Designing a minibinder against molybdenum cofactor biosynthesis protein B

The site on bacterial molybdenum cofactor biosynthesis protein B asks a binder to accommodate nonpolar and charged surfaces side by side. It is mostly helical, with leucines, alanines and an isoleucine set among arginines, glutamates, glutamines and a lysine. Covering the nonpolar groups can also strip water from their polar neighbours, which then need new partners. All statements here about structures and binding outcomes come from computational prediction, and none from measurement.

Target sequence: MSHQDHEAEAPKSLALGILTLSDTRGEAEDRSGAQLKELLSGAGHRIEAYAVIREDPGLIEATLKDWLAKPLDAIVTNGGTGLTSRDGTIEVARRLMQKELEGFGELFRFLSFQQIGPAGMLSRSTAGLASGKILVCLPGSTKAVRLAAARLLIPELPHMVREARR

Starting binder, 77 residues: MPPFVVRPVSENFWLISFDDNFDEDVSREEALRYAEENGLEILEVNDDAAVLRIRDPDGRRGIIFFRSPEEEERRRR

Modelled complex:
């Protein structure tokens, strides 16, 4: 039986920022963001930043840069991931990442395929290392945030954060 | 109605959904009835998130999703 190194263990309670990108919803209408907060806080994490902002690449970049300077462990965005000219979240996030974790998007689309078949090919998402933190970008639907939170983030986000600190 | 799926997410947190992929919800009333019928303590009804926060008899916490007010209104038409 090996001795566990407590310094190497994944943090159990993370400080999280939740950012919703929507041209149509305010905070009162942000059900996907609300469910994301409930799922992640239910798993023991702390929601220490939250905002709903427009799907404007400049505003998204400014907000993410600001939050990357805060004492957060990870930022989870939802919205702005489609194929229209307004959908710039993933492209902005990639510019801020030092390393992309391509496996996140691969697993998310695999799970999406099981849900909705070939339409899952359009389920754009990513995760990566940005300024010593984990940055995650999800689609804006309640189904997408439930899937990502329950199947990927709750099980693995602490491990991802630990790896980002190395 | 699809069967309830119970997913332990961590030692002290679990999630109830109404399919394996979280595609289906029940009404607010049905979610409350499920909690009552299964001996789950209702800690909070969060209508903004459309979730029911619960605790089982062993003290583990969890959530149950239910249909949003918008979806309930649509179904009444």
């Amino acid at each position: 039986m090996s001795h566990q190194d407590h310094e190497a263990e994944a943090p159990k309670s993370l400080a999280l920022g939740i950012l919703t990108l929507s041209d149509t919803r305010g905070e009162a209408e942000d059900r996907s963001g609300a469910q994301l907060k409930e799922l992640l806080s239910g798993a023991g994490h702390r929601i220490e930043a939250y905002a709903v902002i427009r799907e404007d690449p400049g505003l998204i970049e400014a907000t993410l840069k600001d939050w990357l300077a805060k004492p957060l462990d990870a930022i989870v965005t939802n919205g702005g991931t489609g194929l229209t000219s307004r959908d710039g979240t993933i492209e902005v996030a990639r510019r801020l990442m030092q390393k992309e974790l391509e496996g996140f998007g691969e697993l998310f689309r695999f799970l999406s395929f099981q849900q909705i078949g070939p339409a899952g090919m359009l389920s754009r998402s990513t995760a990566g290392l940005a300024s010593g933190k984990i940055l995650v970008c999800l689609p804006g639907s309640t189904k997408a945030v439930r899937l990502a939170a329950a199947r990927l983030l709750i099980p693995e986000l602490p491990h991802m954060v630990r790896e980002a600190r190395r | 109605m699809p069967p309830f799926v119970v997913r332990p997410v961590s030692e002290n947190f679990w999630l109830i959904s109404f399919d394996d992929n979280f595609d289906e919800d029940v009404s607010r009333e049905e979610a409350l009835r499920y909690a009552e019928e299964n001996g789950l303590e209702i800690l909070e009804v969060n209508d903004d998130a459309a979730v029911l926060r619960i605790r089982d008899p062993d003290g583990r916490r969890g959530i149950i999703f239910f249909r949003s007010p918008e979806e309930e209104e649509r179904r009444r038409r």

In the starting model, the binder's strands present V9, F13, L15, I63 and F65 to a patch that includes target L39, G42, A43 and I154. The binder loop from N21 to D25 reaches target Q115, K143 and R146, while the loop from D47 to A49 lies along target R31, A34 and Q35. Each candidate is made from, and compared with, the best design so far, called the reference. Changes always refer to the binder.

1. For binding to the target, D25E/F65Y is predicted to be detrimental. In the reference, binder loop residue D25 forms a salt bridge with target R146, and binder F65, on strand 5, rests against target Q35, L39 and R146. The candidate cannot be placed reliably on the target. A longer acid may fit the bridge poorly, or the tyrosine hydroxyl may be costly to bury, but these effects cannot be separated.

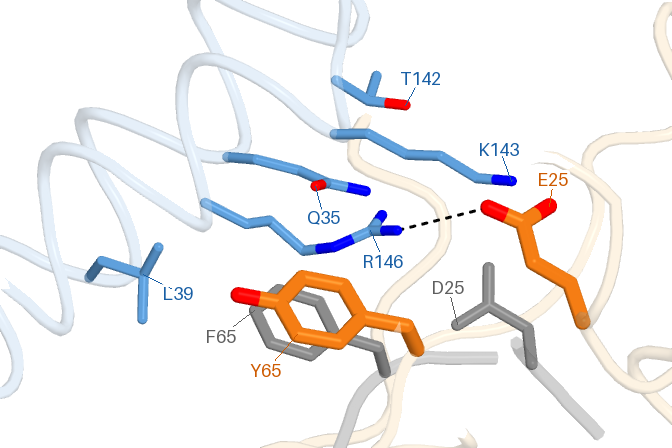
D25E/F65Y near target Q35, L39, K143 and R146, with old side chains in gray, new ones in orange and target residues in blue. Dashes in these pictures mark polar contacts in a single prediction; the text follows the consensus of the predictions, so the two can differ.

2. Given D48K, the candidate is expected to roughly equal the reference in binding the target. This loop position keeps its backbone hydrogen bond to target R31, and the lysine adds packing against target A28 and A34 and a hydrogen bond to the backbone of target E27. The cost of ordering a flexible side chain may offset these gains. The change is not retained.

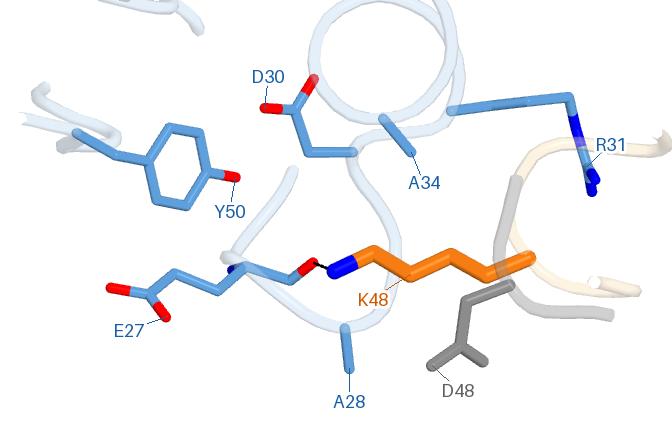
D48K beside target E27, A28, R31 and A34.

3. In the model, A49P/A50T appears to impair binding. Binder A49 packs against target A34 and hydrogen-bonds through its backbone to target Q35, whereas the proline lies against target R31. On strand 4, the threonine gains hydrogen bonds to target Q35 and R146. Contacts also shift elsewhere, and binder I63 leaves target L39. Proline's lack of an amide hydrogen is a plausible cause, although neither change is isolated.

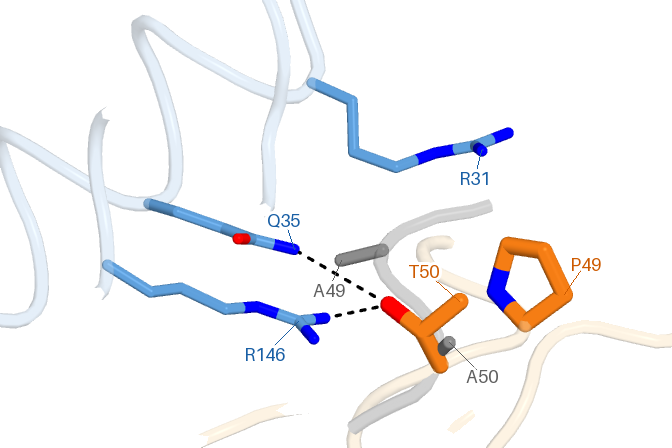
A49P/A50T near target R31, Q35 and R146, with the old binder laid onto the new pose.

4. With A50S, predicted binding holds. The original alanine only grazes target R31 and Q35, and the serine adds a hydrogen bond to that arginine. Such a bond may do little more than replace one with water. The starting design remains the reference.

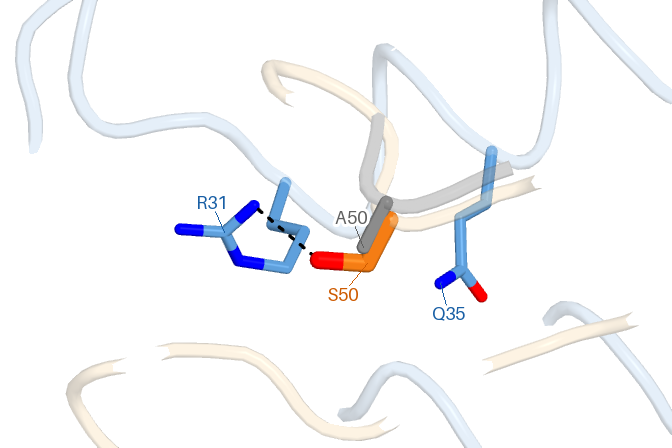
A50S beside target R31 and Q35.

5. Here F13Q lowers predicted binding. The phenylalanine, on binder strand 2, covers target G42 and A43, and with glutamine the model finds no dependable arrangement of the complex. Glycine and alanine leave a shallow surface on which an aromatic ring can lie, and a flexible polar amide is probably a poor substitute.

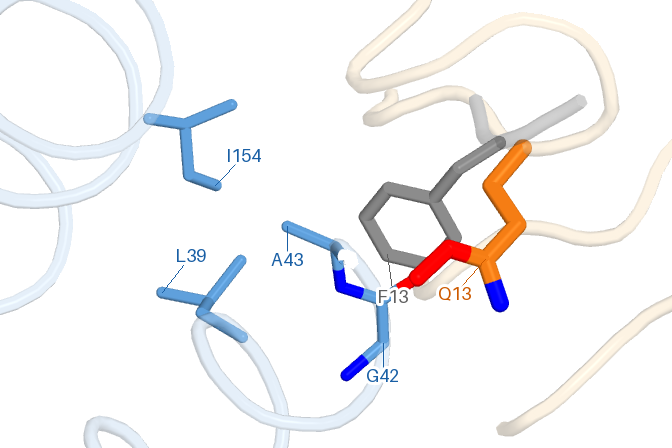
F13Q with target L39, G42, A43 and I154.

6. A49Q is computed to be detrimental to binding. The glutamine keeps a backbone hydrogen bond to target Q35 and adds one to target R146, but the packing against target A34 disappears. Binder F22 also loses contact with target R146, and binder S68 with target R31. The larger side chain seems to displace the binder from a close fit that alanine allows.

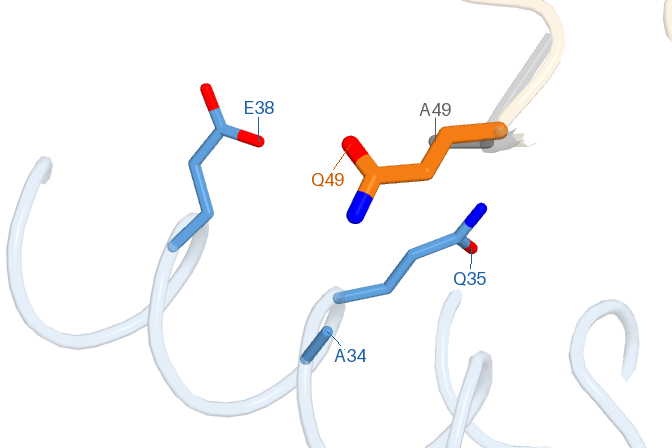
A49Q near target A34, Q35 and E38, with the old binder superimposed on the new pose.

7. Given V9T/V51T, the candidate is expected to fall short of the reference. On strand 1, binder T9 still contacts target I154, as the valine does. On strand 4, binder V51 packs against target E38, but T51 hardly reaches it. Each change replaces a methyl group with a hydroxyl at nearly constant size, which suggests that nonpolar character matters at one or both positions.

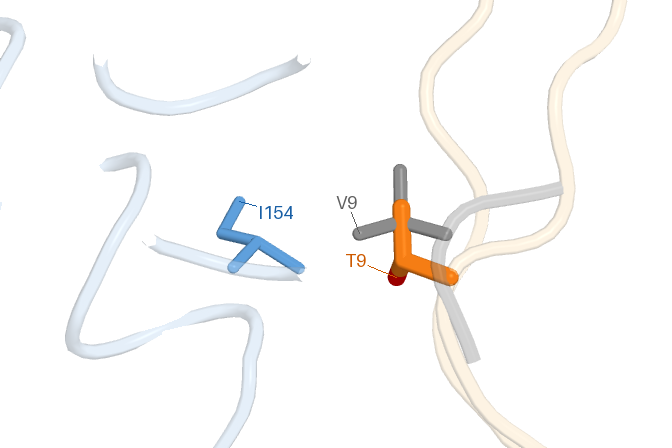
V9T beside target I154.

8. A50N appears to have no appreciable effect on modelled binding. Like alanine, the asparagine only brushes target R31 and Q35, and the loss of the backbone hydrogen bond from binder D48 to target R31 carries no evident cost. Together with A50S, this suggests that the position tolerates small polar residues. The reference is unchanged.

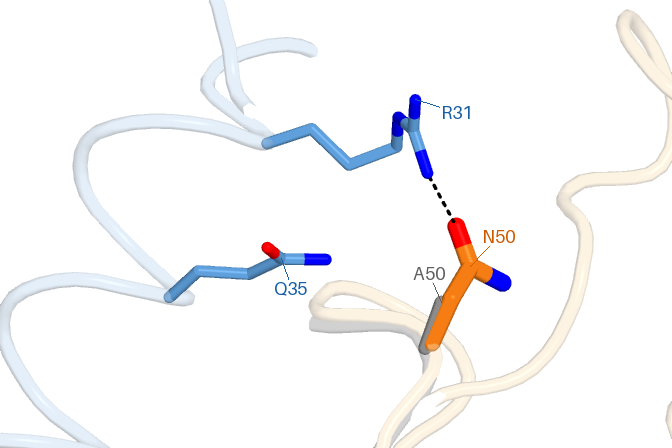
A50N beside target R31 and Q35.

9. With M1R/F18G, predicted binding improves, and the candidate becomes the reference. Neither loop position has a steady contact with the target before or after the change. The gains appear elsewhere, as binder V9 reaches target A150 and binder F13 extends to target L39 and I154. Glycine may let the neighbouring strands settle onto the nonpolar patch, but the effect is indirect and cannot be assigned to either change.

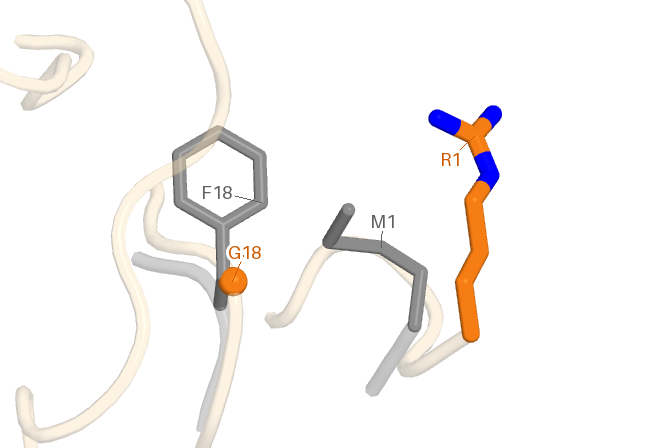
M1R/F18G, with no target residue close enough to be drawn.

10. Here N46Y sharply lowers predicted binding. The asparagine, on binder strand 3, hydrogen-bonds to target E38, whereas the tyrosine only leans against it. The packing just gained by binder V9 and F13 is lost as well. A compact amide probably suits this carboxylate, while a bulky ring may disturb the seating of the whole sheet.

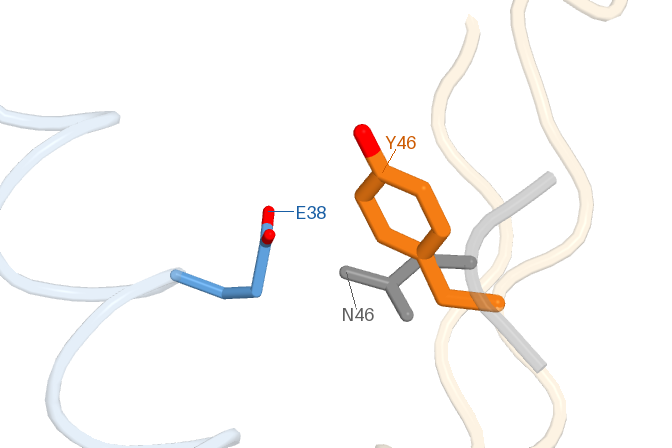
N46Y beside target E38.

11. For binding to the target, A49T is predicted to be strongly detrimental. The threonine retains alanine's contacts with target A34 and Q35 and also touches target E38. Farther away, however, binder F13 and L15 separate from target L39, and binder V9 from target A150. As with proline and glutamine, extra bulk here seems to be accommodated at the expense of packing elsewhere.

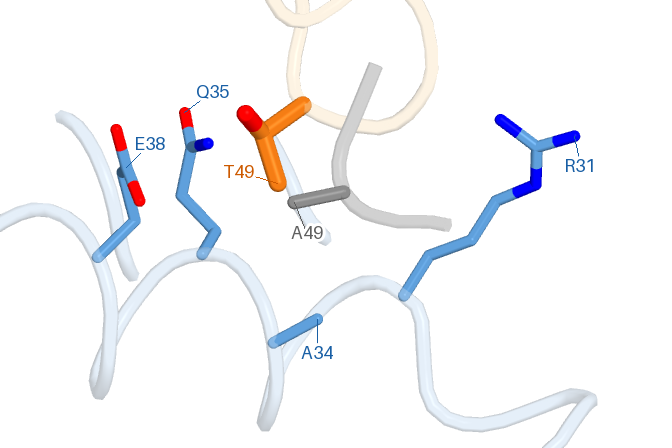
A49T among target R31, A34, Q35 and E38.

12. Given D25S/I63K, the candidate is expected to fall far short of the reference. The serine gives up the salt bridge to target R146. On strand 5, the lysine trades isoleucine's packing against target E38 and L39 for a salt bridge with that glutamate and a hydrogen bond to its backbone. Binder V9 and F13 also lose some packing. The new polar contacts apparently fail to repay these losses, though the share of each change is unknown.

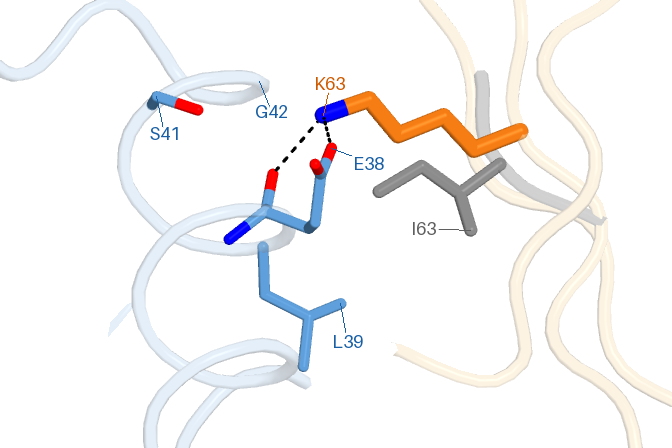
I63K near target E38, L39, S41 and G42.

13. I63A/E70F appears to impair modelled binding severely, and no trustworthy placement on the target emerges. Alanine is probably too short to replace binder I63 against target E38 and L39. On binder helix 2, phenylalanine cannot reproduce the salt bridge from E70 to target R31. Either loss, or both, could account for the result.

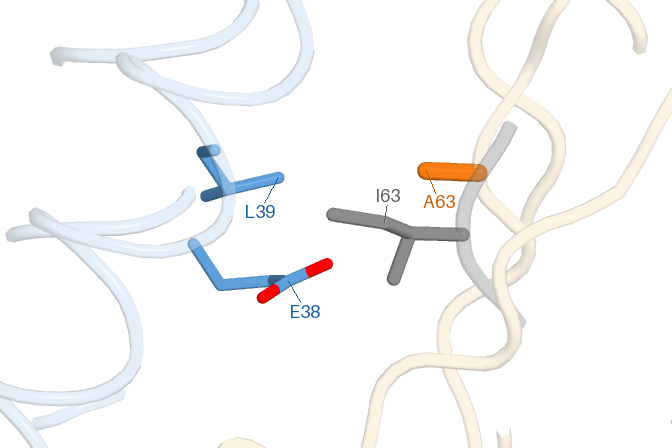
I63A beside target E38 and L39.

14. With V51Y/F65Y, predicted binding worsens greatly, and the geometry of the complex becomes uncertain. A large ring replaces the compact valine against target E38, and a hydroxyl is added to the ring that lies on target Q35, L39 and R146. Crowding is a plausible explanation. Both candidates containing F65Y lack a reliable placement, which casts suspicion on that change without isolating it.

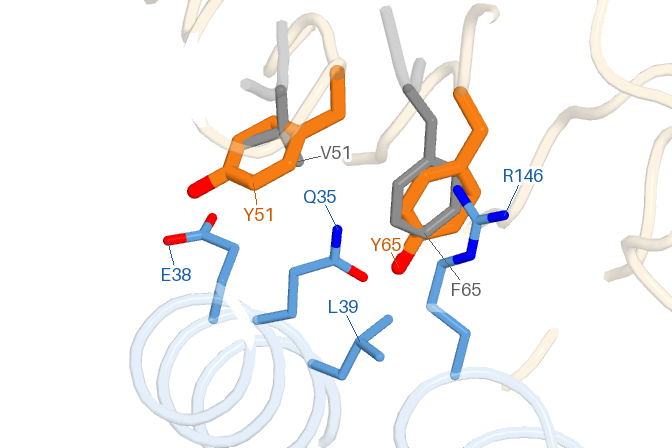
V51Y/F65Y with target Q35, E38, L39 and R146.

15. Here V26P/D48K raises predicted binding, and both changes join the reference. The lysine again reaches target A28, A34 and the backbone of E27, while preserving the backbone hydrogen bond to target R31. Binder N46 gains packing against target E38. Binder position 26 makes no steady target contact as either valine or proline, though proline may stiffen the loop that carries D25. Since D48K alone is neutral in the starting design, the gain may come from the proline, from the pair, or from their combination with M1R/F18G.

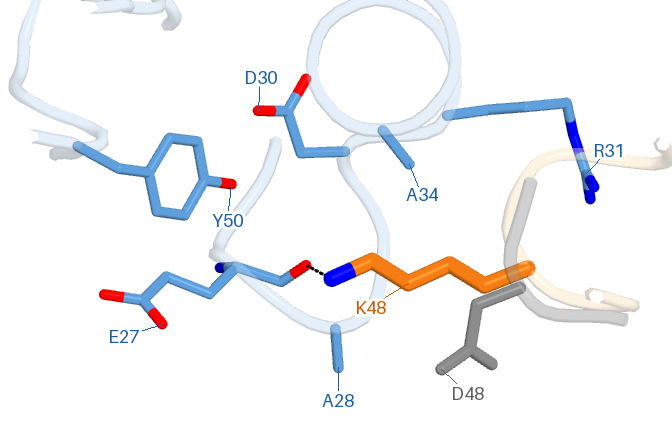
D48K with target E27, A28, D30, R31 and A34.

16. For binding to the target, R7E is predicted to be beneficial, and it is carried forward. On strand 1, binder R7 places a positive charge near target R151, whereas the glutamate packs against that arginine and forms a salt bridge with it. Binder S17 gains a hydrogen bond to target R146, and the backbone of binder D20 gains one to target R151. The backbone hydrogen bond of binder N21 moves from target Q115 to K143. Turning repulsion into attraction is the likely cause of the improvement.

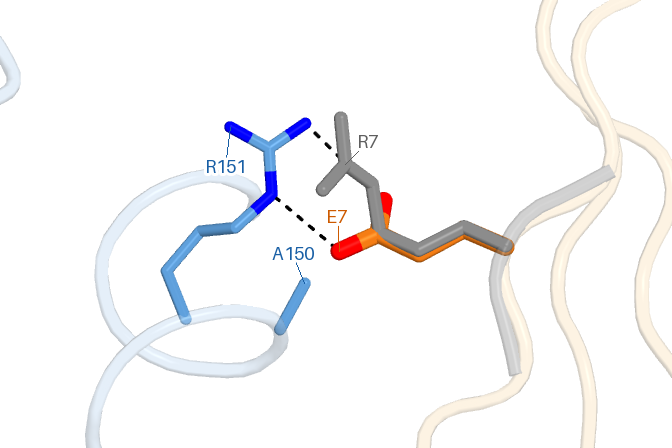
R7E beside target A150 and R151.

The best design overall carries M1R/R7E/F18G/V26P/D48K. It is predicted to bind far better than the starting design, and its interface is modelled with confidence.

Final sequence: RPPFVVEPVSENFWLISGDDNFDEDPSREEALRYAEENGLEILEVNDKAAVLRIRDPDGRRGIIFFRSPEEEERRRR

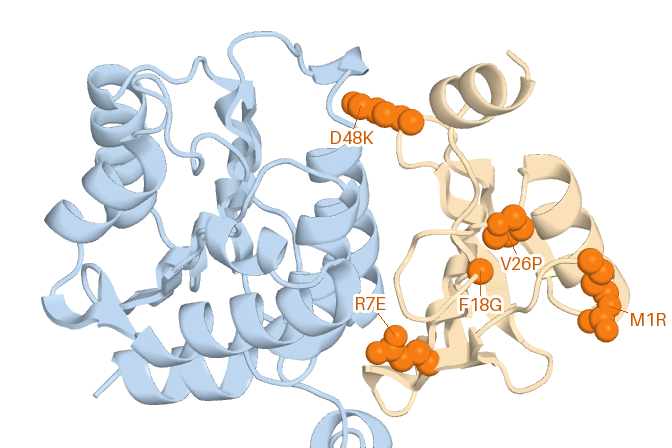
The whole final complex, with the target in pale blue, the binder in pale orange and side chains that differ from the start as orange spheres.

Against this target, the predictions favor a nonpolar sheet face over target L39, G42, A43, A150 and I154. The binder supplies it with aromatic F13 and F65 and aliphatic V9, L15 and I63, with V51 alongside on target E38. The evidence is most direct for F13, since the others are changed only in pairs or, for L15, not at all. Along the helix bearing target A34 and E38, the binder does best with alanine at position 49 and a compact hydrogen-bonding asparagine at 46, while position 50 accepts serine or asparagine without gain.

Around this core, the predictions favor acidic residues facing the target's basic ones. The clearest case is binder E7 opposite target R151. The final model also pairs binder D23, D25 and E70 with target K143, R146 and R31, respectively. The loop changes M1R/F18G and V26P/D48K are favored as pairs, even though only K48 among them steadily touches the target. The models argue against a positive charge beside target R151, added bulk at binder positions 46 and 49, and polar substitutions in the nonpolar face, and they give little reward for a new local contact that comes with lost packing around target L39.